# Substitutions at the interface between an antibody Fv and a Bacteroidaceae HTH domain-containing protein

The site on this HTH domain-containing protein from Bacteroidaceae posed a problem of mixed chemistry. Its helices placed arginines and an aspartate among small polar and hydrophobic side chains, with aromatic rings on the neighbouring strands. An antibody had to cover the nonpolar surface while supplying partners for the polar groups it buried.

Target sequence: MNTLVQLHRILELHQLIRSERTGHYTDLAAKLHVSVRTISNYFDELREMGAKIGFDELHTTYYYKNGFDMVYRFEIKVSSTEDNMLREEPTRISDG

Starting Fv: VH: QVQLVQSGAEVKKPGSSVKVSCKASGGTFSNLNISWVRQAPGQGLEWMGWIYAGNGNTNYAQKFQGRVIITADESSNTAYMELNSLKSEDTAVYYCAKDEFSYDPDDPGDLAIYIAIWGQGTMVTVSS VL: DIVLTQTPLSLPVSLGDQASISCRSSQSLLYSSGKSRLHWYLQKPGQSPKLLIYKASDRASGVPDRFSGSGSGTDFTLKISRVEAEDLGVYFCSQTHTTDSDTFGAGTKLELK

Computed backbone of the complex, before any changes:
Amino acid sequence: MNTLVQLHRILELHQLIRSERTGHYTDLAAKLHVSVRTISNYFDELREMGAKIGFDELHTTYYYKNGFDMVYRFEIKVSSTEDNMLREEPTRISDG
Amino acid sequence: QVQLVQSGAEVKKPGSSVKVSCKASGGTFSNLNISWVRQAPGQGLEWMGWIYAGNGNTNYAQKFQGRVIITADESSNTAYMELNSLKSEDTAVYYCAKDEFSYDPDDPGDLAIYIAIWGQGTMVTVSS
Amino acid sequence: DIVLTQTPLSLPVSLGDQASISCRSSQSLLYSSGKSRLHWYLQKPGQSPKLLIYKASDRASGVPDRFSGSGSGTDFTLKISRVEAEDLGVYFCSQTHTTDSDTFGAGTKLELK
Repeated sequence: MNTLVQLHRILELHQLIRSERTGHYTDLAAKLHVSVRTISNYFDELREMGAKIGFDELHTTYYYKNGFDMVYRFEIKVSSTEDNMLREEPTRISDG
Repeated sequence: QVQLVQSGAEVKKPGSSVKVSCKASGGTFSNLNISWVRQAPGQGLEWMGWIYAGNGNTNYAQKFQGRVIITADESSNTAYMELNSLKSEDTAVYYCAKDEFSYDPDDPGDLAIYIAIWGQGTMVTVSS
Repeated sequence: DIVLTQTPLSLPVSLGDQASISCRSSQSLLYSSGKSRLHWYLQKPGQSPKLLIYKASDRASGVPDRFSGSGSGTDFTLKISRVEAEDLGVYFCSQTHTTDSDTFGAGTKLELK
């Protein structure tokens, strides 16, 4: 399984839950073009990250019961001829 | 109701490959998540991997990664499991099986996934 | 991989006996919902496995109430309150705790004395 594809799908699921526009889990499977088993696995991963997920029957949507949010920065850089020089993260300097 | 019918028994030499078919009838093939499980004589059950027939996505057990290829053909409603570089230890009955799930209204994000509908099994014997 | 260890490997019984089969997991199967992703199957001679119990204690559709599952985390038990002839065969526990590591116990053969 391609890690970037999994990351995109998990992030898309996160956005749907956060915006409260998921539908039922079968609707999620259809929206993300994955099996129900994959949706179950993604929920497991979100919960391992600390999400608490509820379901609103009136609006037919999953939602976060807690203040769960995924905040990160991820950068991939590809050079045309000199190969993949990744952007270095800033180094914390203790003595100046 | 979904039914799974597998190809017949096979006898193979060490170093060769086997490809077992699993034809689904009933239901909608593209909605099926199909697992493959084997059972060596006198041994327990061993999960090999699954495929989602709708998009061809697979997950393989670490033990079989690099030797197993699971595919699905929507035009024939058939999934296939190919195991390469066969050894005598690969002698087993090979099952395809459909995953099922149940929704838990008390915890809607905690789906109960289980292997429910099994094919009849395909005996693969690896011997000189 | 998560290792499931079943005891006993062979359980001779008389019809009408209570039977008890244990499954121990090398890692906790407890999930954030408070459920455990441990399932039980029966395989009769010459047949494919059939699901009996999922999530440690929930009976599958059509399974008689003489079958009960219990336990949580690492230690699980399947009980048959009164064994009938149709219950004879090999019982397997299985787990679906993670996506890439479904595993099964070695089996417990329930057989007549």

Nothing was measured in a laboratory: all structures were computed, and each effect was judged from the predicted interface. Residues were numbered sequentially along each chain, without an antibody numbering scheme. In each round, a script made substitutions in the best design so far, termed the baseline.

In the starting model, heavy-chain Asp99 and light-chain Asp102 formed salt bridges with target Arg37, and light-chain Arg37 paired with target Asp44. The heavy-chain CDR-H3 loop extended across the target from Tyr25 to Phe55 and Tyr62.

## Round 1: heavy-chain p.Gly109Ser and p.Ile115Leu

The variant carrying heavy-chain p.Gly109Ser and p.Ile115Leu was set against the baseline, and its predicted binding was superior. In CDR-H3, Gly109 had offered only a backbone hydrogen bond to target Arg47. Serine kept it, added a second, and packed against target Phe43, Ile53 and Tyr62, whereas Leu115 merely grazed target Arg37. Serine seemed the likelier contributor, although this round did not separate the two. Both were carried forward.

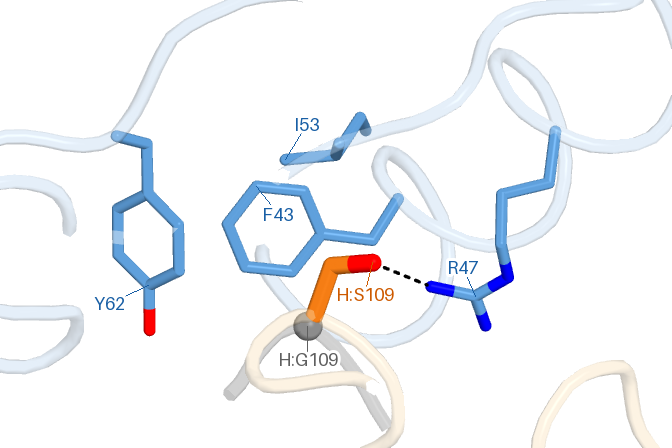
Heavy-chain p.Gly109Ser beside target Phe43, Arg47, Ile53 and Tyr62, with the old side chain gray, the new one orange and target residues blue. In every panel, a dashed line is a polar contact in that particular model; the description keeps to bonds found in a majority of the models.

## Round 2: heavy-chain p.Phe101Ser

Given heavy-chain p.Phe101Ser, the variant was expected to surpass the baseline in binding. The CDR-H3 phenylalanine had rested against target Tyr25, Val36 and Arg37. Serine gave up the arginine contact, kept the other two and hydrogen-bonded to Tyr25, suggesting that a small polar group suited this spot better than a ring. It entered the baseline.

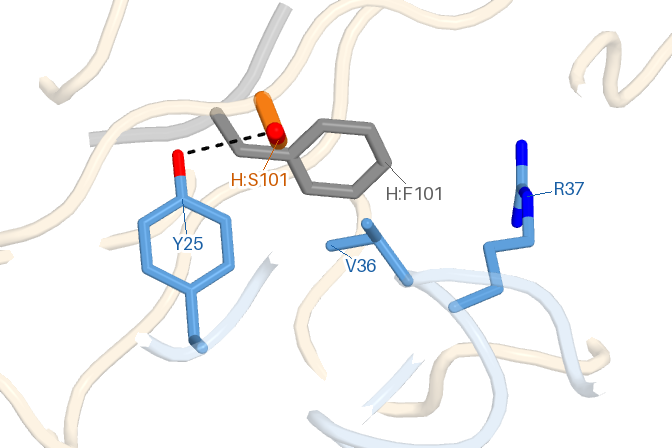
Heavy-chain p.Phe101Ser with target Tyr25, Val36 and Arg37.

## Round 3: heavy-chain p.Tyr52Phe, p.Ser101Asp, p.Tyr103Arg and p.Leu111Phe

The predicted effect of heavy-chain p.Tyr52Phe, p.Ser101Asp, p.Tyr103Arg and p.Leu111Phe together was weaker binding. Phe52 and Asp101 reproduced their predecessors' contacts. Arg103 added hydrogen bonds to target His24 and Tyr25 and a salt bridge to target Glu57, while Phe111 reached further, to target Val36 and Ile39. Although heavy-chain Ser109 lost touch with target Phe43, these mostly richer contacts did not explain the decline. The baseline stood.

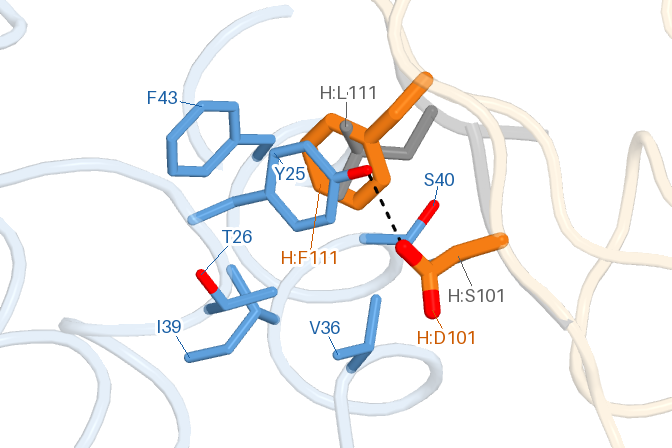
Heavy-chain p.Leu111Phe and p.Ser101Asp with target Tyr25, Val36, Ile39, Ser40 and Phe43.

## Round 4: heavy-chain p.Tyr103Asn and p.Asp110Gln, light-chain p.Tyr31Ser and p.Ser32Glu

According to the model, heavy-chain p.Tyr103Asn and p.Asp110Gln with light-chain p.Tyr31Ser and p.Ser32Glu greatly decreased binding. Heavy-chain Asn103 scarcely reached target His24 and Tyr25, where tyrosine had packed. Light-chain Ser31 lost tyrosine's hydrogen bond to target Asp44 and its packing on Asp44 and Arg47. Heavy-chain Gln110 now lay against target Arg47, and light-chain Glu32 formed a salt bridge with it, apparently without compensating. None was retained.

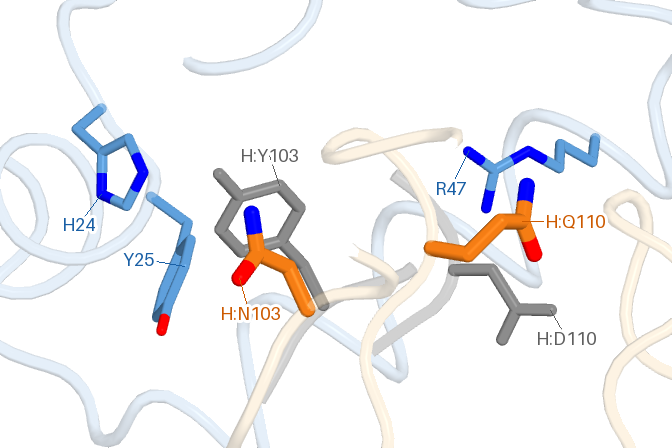
Heavy-chain p.Tyr103Asn and p.Asp110Gln with target His24, Tyr25 and Arg47.

## Round 5: heavy-chain p.Pro108Thr and p.Ile113Leu, light-chain p.Ser32Asn and p.Arg37Lys

Combining heavy-chain p.Pro108Thr and p.Ile113Leu with light-chain p.Ser32Asn and p.Arg37Lys gave predicted binding far inferior to the baseline's. The complex could not be modelled reliably, and the variant was discarded. Heavy-chain Pro108 had packed on target Phe55 and Tyr62, heavy-chain Ile113 on target Val36 and Arg37, and light-chain Arg37 had paired with target Asp44. Losing proline's rigidity may have mattered, but no single cause could be assigned.

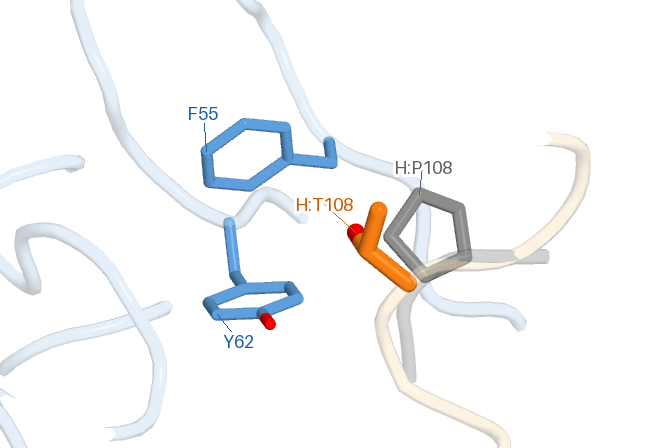
Heavy-chain p.Pro108Thr with target Phe55 and Tyr62.

## Round 6: heavy-chain p.Ser102Tyr

With heavy-chain p.Ser102Tyr, the variant was expected to fall far short of the baseline in binding. Serine had only brushed target Tyr25, and tyrosine made no consistent contact. The contacts did not account for so large an effect, which might have reflected bulk disturbing CDR-H3. Serine was kept.

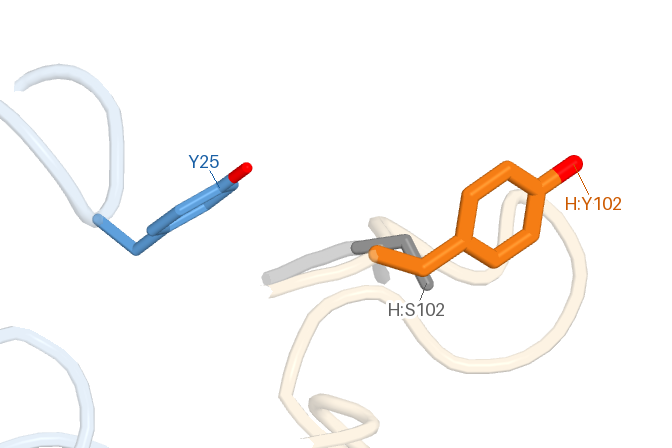
Heavy-chain p.Ser102Tyr with target Tyr25.

## Round 7: heavy-chain p.Asn33Glu, p.Trp50Gln and p.Asp107Glu, light-chain p.Tyr31His

The likely effect of heavy-chain p.Asn33Glu, p.Trp50Gln and p.Asp107Glu with light-chain p.Tyr31His was stronger predicted binding. In CDR-H1, Glu33 kept asparagine's packing on target Ser35 and added a hydrogen bond to the backbone of target Val36. In CDR-H2, Gln50 lay against target Arg37 as tryptophan had, but also hydrogen-bonded to target Ser35. Heavy-chain Glu107 remained peripheral, and light-chain His31 lost tyrosine's bond to target Asp44.

The new polar partners near the start of the target's helix plausibly outweighed that loss, though no substitution was isolated. All four were carried forward.

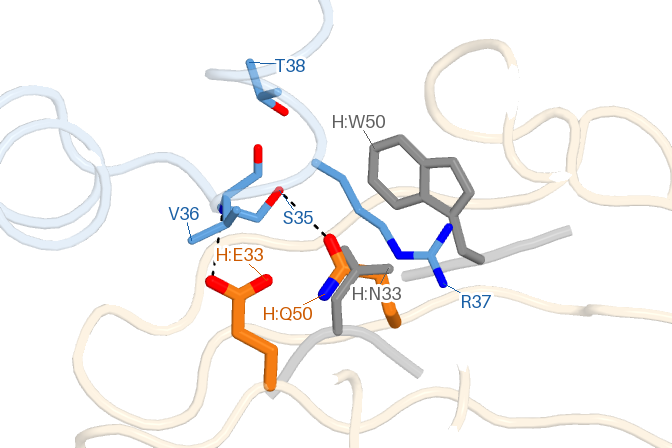
Heavy-chain p.Asn33Glu and p.Trp50Gln with target Ser35, Val36, Arg37 and Thr38.

## Round 8: heavy-chain p.Gln50Trp and p.Asn57Asp

In the model, heavy-chain p.Gln50Trp and p.Asn57Asp sharply decreased binding. Tryptophan still packed on target Arg37 but lacked the hydrogen bond to target Ser35. Asp57 abandoned asparagine's contacts with target Val34 and the Ser35 backbone, instead meeting target Met1 and forming a salt bridge with Arg9. That ion pair appeared a poor exchange for the bonds around target Ser35, and the baseline stood.

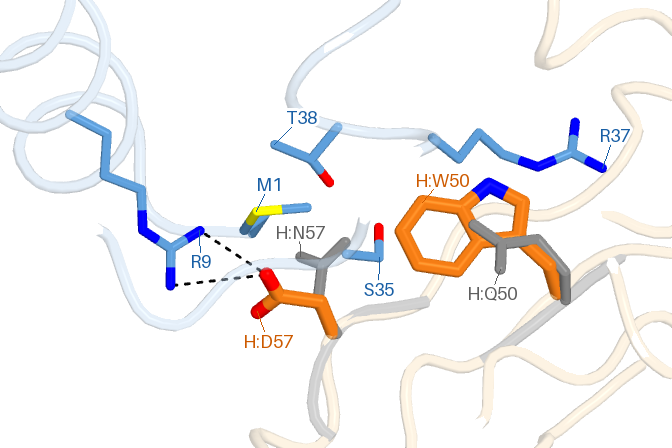
Heavy-chain p.Asn57Asp and p.Gln50Trp with target Met1, Arg9, Ser35 and Arg37, the old binder laid onto the new pose.

## Round 9: heavy-chain p.Ser35Pro, p.Tyr52Met, p.Pro108Arg and p.Ser109Pro

Set against the baseline, heavy-chain p.Ser35Pro, p.Tyr52Met, p.Pro108Arg and p.Ser109Pro gave far inferior predicted binding. No trustworthy arrangement of the complex emerged. Proline has neither a hydroxyl nor a backbone NH, which could have cost heavy-chain Ser35 and Ser109 their bonds to target Arg37 and Arg47, respectively. Packing by heavy-chain Tyr52 and Pro108 was also at stake, so the cause remained open. The set was dropped.

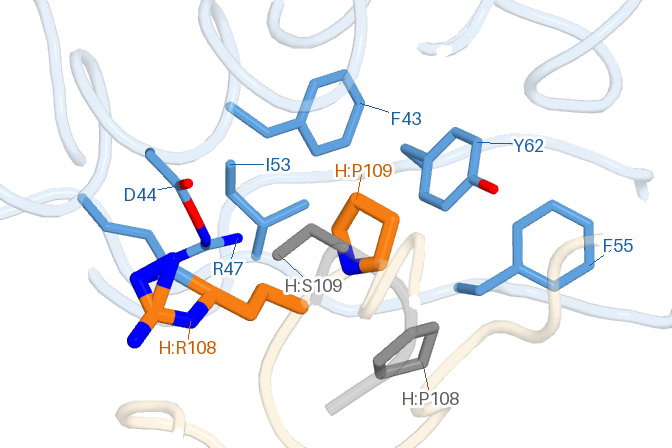
Heavy-chain p.Ser109Pro and p.Pro108Arg with target Phe43, Arg47, Ile53, Phe55 and Tyr62.

## Round 10: heavy-chain p.Asp110Trp, light-chain p.Asp102Asn

Given heavy-chain p.Asp110Trp and light-chain p.Asp102Asn, the variant was expected roughly to equal the baseline in binding. Trp110 removed a negative charge near target Asp44 and only grazed target Arg47. In CDR-L3, Asn102 reduced a salt bridge with target Arg37 to a marginal contact. The effects may have cancelled, or both may have been small. Neither substitution was adopted.

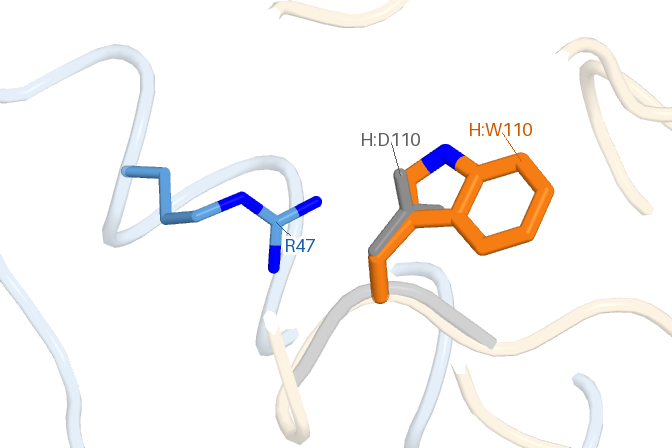
Heavy-chain p.Asp110Trp with target Arg47.

## Round 11: heavy-chain p.Ser109Gly

The computed effect of heavy-chain p.Ser109Gly was much weaker binding. Glycine preserved the backbone bond to target Arg47 but lost the second hydrogen bond and the packing on target Phe43 and Ile53. This reversion isolated serine's contribution and supported the reading of round 1. Serine stayed.

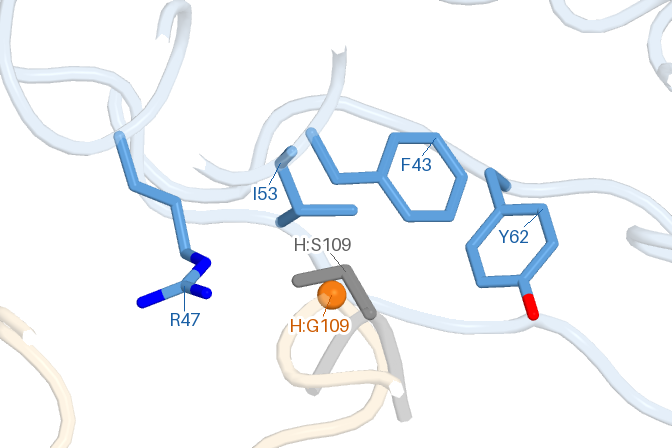
Heavy-chain p.Ser109Gly with target Phe43, Arg47, Ile53 and Tyr62.

## Round 12: heavy-chain p.Leu111Phe

According to the model, heavy-chain p.Leu111Phe decreased binding. Leucine had packed on target Tyr25, Ser40 and Phe43. Phenylalanine kept these contacts, added target Val36 and Ile39, and made a backbone hydrogen bond to Ser40. The contacts alone did not explain the result, but a ring too bulky for the hollow would also fit round 3. Leucine was retained.

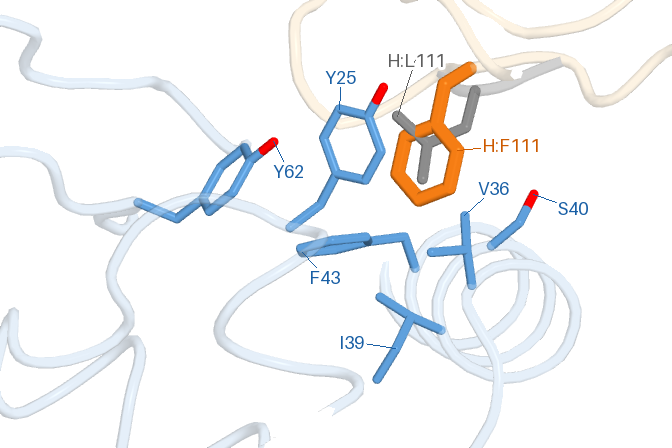
Heavy-chain p.Leu111Phe with target Tyr25, Val36, Ile39, Ser40 and Phe43.

## Round 13: light-chain p.Asp102Gln

The light-chain p.Asp102Gln variant was far inferior to the baseline in predicted binding. Glutamine lost the salt bridge to target Arg37 and found no lasting replacement. Heavy-chain Glu33 turned from target Val36 to pair with that arginine, and heavy-chain Ser35 lost its bond to it. Because asparagine had been tolerated in round 10, albeit alongside another substitution, this rearrangement or glutamine's length may have mattered beyond the lost charge. Aspartate stayed.

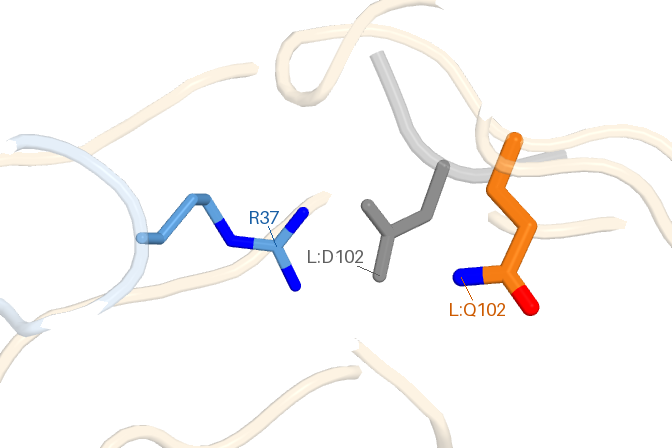
Light-chain p.Asp102Gln with target Arg37.

## Round 14: heavy-chain p.Tyr52Trp, p.Asn55His, p.Ser102Ile and p.Asp110Glu

With heavy-chain p.Tyr52Trp, p.Asn55His, p.Ser102Ile and p.Asp110Glu, binding was expected to fall short of the baseline's. Trp52 left target Ser35 for Ala29, Ala30, His33 and Val34. His55 lost asparagine's bond to the target Val34 backbone, and heavy-chain Asn57 lost its bond to the target Ser35 backbone. Ile102 and Glu110 hardly met the target. Larger CDR-H2 residues may have displaced the polar network, and the set was not kept.

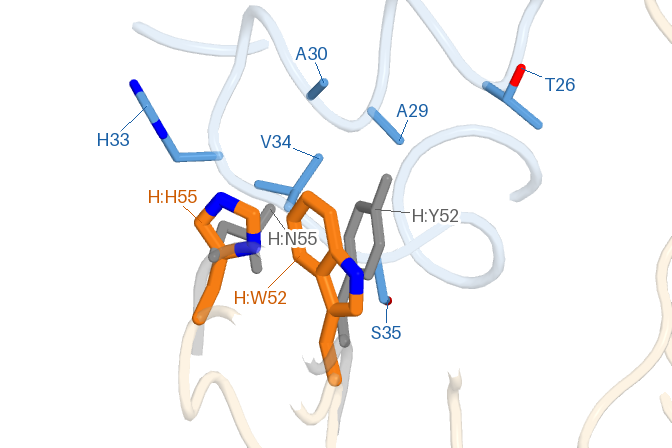
Heavy-chain p.Tyr52Trp and p.Asn55His with target Ala29, Ala30, His33, Val34 and Ser35.

## Round 15: heavy-chain p.Ser35Leu, p.Tyr52Trp and p.Asn59Ser, light-chain p.Arg37Tyr

Heavy-chain p.Ser35Leu, p.Tyr52Trp and p.Asn59Ser with light-chain p.Arg37Tyr were predicted to give far weaker binding. The model could not place the antibody with confidence. In the baseline, heavy-chain Ser35 had bonded to target Arg37, heavy-chain Tyr52 and Asn59 had engaged target Ser35, and light-chain Arg37 had held target Ser40 and Asp44. Altering so many polar partners was probably costly, though their shares were unknown. The baseline stood.

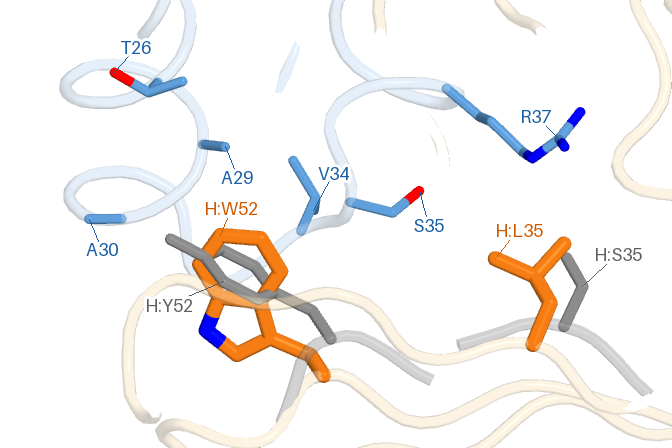
Heavy-chain p.Tyr52Trp and p.Ser35Leu with target Ala29, Ala30, Val34, Ser35 and Arg37.

## Round 16: heavy-chain p.Gln50Trp and p.Ser101Phe, light-chain p.His97Tyr and p.Thr99Pro

In the model, heavy-chain p.Gln50Trp and p.Ser101Phe with light-chain p.His97Tyr and p.Thr99Pro decreased binding. The restored heavy-chain rings packed against the target but forfeited hydrogen bonds to its Ser35 and Tyr25. Heavy-chain Asn55 and Asn57 also lost their bonds to the target backbone. Light-chain Pro99 still contacted target Arg37 and Asn41, while light-chain Tyr97 lost a faint contact with target Asp44. The missing hydrogen bonds offered a plausible explanation, and nothing was carried forward.

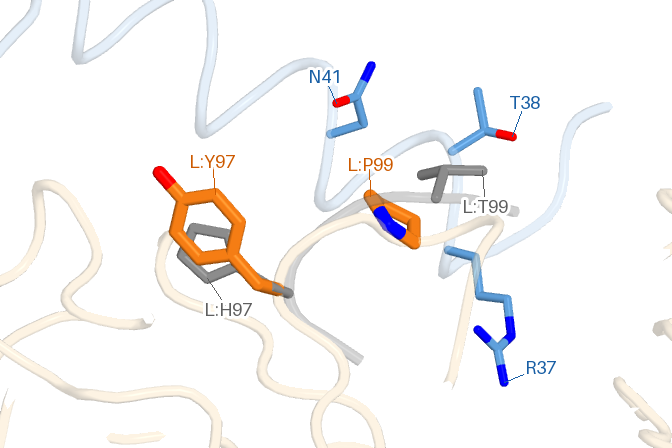
Light-chain p.Thr99Pro and p.His97Tyr with target Arg37, Thr38 and Asn41.

## Round 17: heavy-chain p.Ser101Tyr and p.Ser109Arg

Against the baseline, the variant with heavy-chain p.Ser101Tyr and p.Ser109Arg had far inferior predicted binding. No dependable complex was obtained. Both positions had held small hydrogen-bonding residues, facing target Tyr25 and Arg47, respectively. Crowding was possible at either, and Arg109 might also have repelled target Arg47. Both serines were kept.

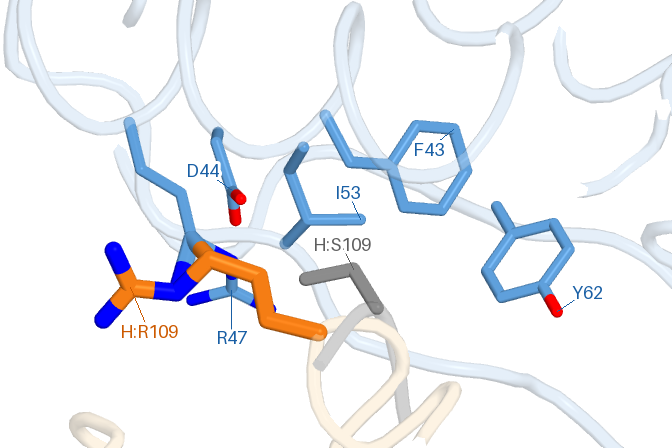
Heavy-chain p.Ser109Arg with target Phe43, Asp44, Arg47, Ile53 and Tyr62.

## The resulting design

The best design was that of round 7. It carried heavy-chain p.Asn33Glu, p.Trp50Gln, p.Phe101Ser, p.Asp107Glu, p.Gly109Ser and p.Ile115Leu, with light-chain p.Tyr31His. Its interface was modelled confidently, and its predicted binding far exceeded that of the starting Fv.

Final Fv: VH: QVQLVQSGAEVKKPGSSVKVSCKASGGTFSNLEISWVRQAPGQGLEWMGQIYAGNGNTNYAQKFQGRVIITADESSNTAYMELNSLKSEDTAVYYCAKDESSYDPDEPSDLAIYLAIWGQGTMVTVSS VL: DIVLTQTPLSLPVSLGDQASISCRSSQSLLHSSGKSRLHWYLQKPGQSPKLLIYKASDRASGVPDRFSGSGSGTDFTLKISRVEAEDLGVYFCSQTHTTDSDTFGAGTKLELK

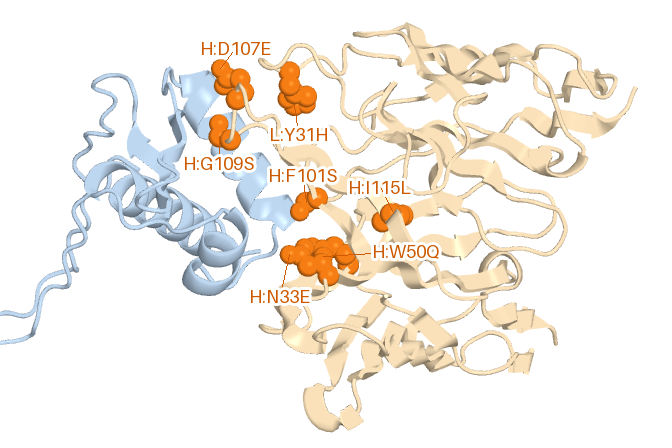
The whole final complex, with the target pale blue, the binder pale orange and side chains that differ from the start as orange spheres.

## What the predictions favored at this site

The clearest preferences lay in heavy-chain CDR-H3, where single substitutions favored serine over phenylalanine at 101, facing target Tyr25, and serine over glycine at 109, facing target Arg47. They also favored leucine over phenylalanine at 111, against target Tyr25, Ser40 and Phe43, and serine over tyrosine at 102.

Target Arg37 was best served by acidic partners at heavy-chain Asp99 and light-chain Asp102, where glutamine was strongly disfavored, with a hydrogen bond from heavy-chain Ser35. Target Val34 to Val36 appeared to call for hydrogen-bonding side chains, supplied by heavy-chain Glu33, Gln50, Asn55, Asn57 and Asn59. Heavy-chain Pro108 against target Phe55 and light-chain Arg37 against target Asp44 also seemed worth preserving. The evidence for Ser35, these polar residues and the last two contacts came only from grouped substitutions, and heavy-chain Asp99 was never varied.

Overall, the predictions favored compact residues with well-placed hydrogen bonds. They argued against installing larger rings to gain contact, and against giving up established interactions for new salt bridges at the edge of the site.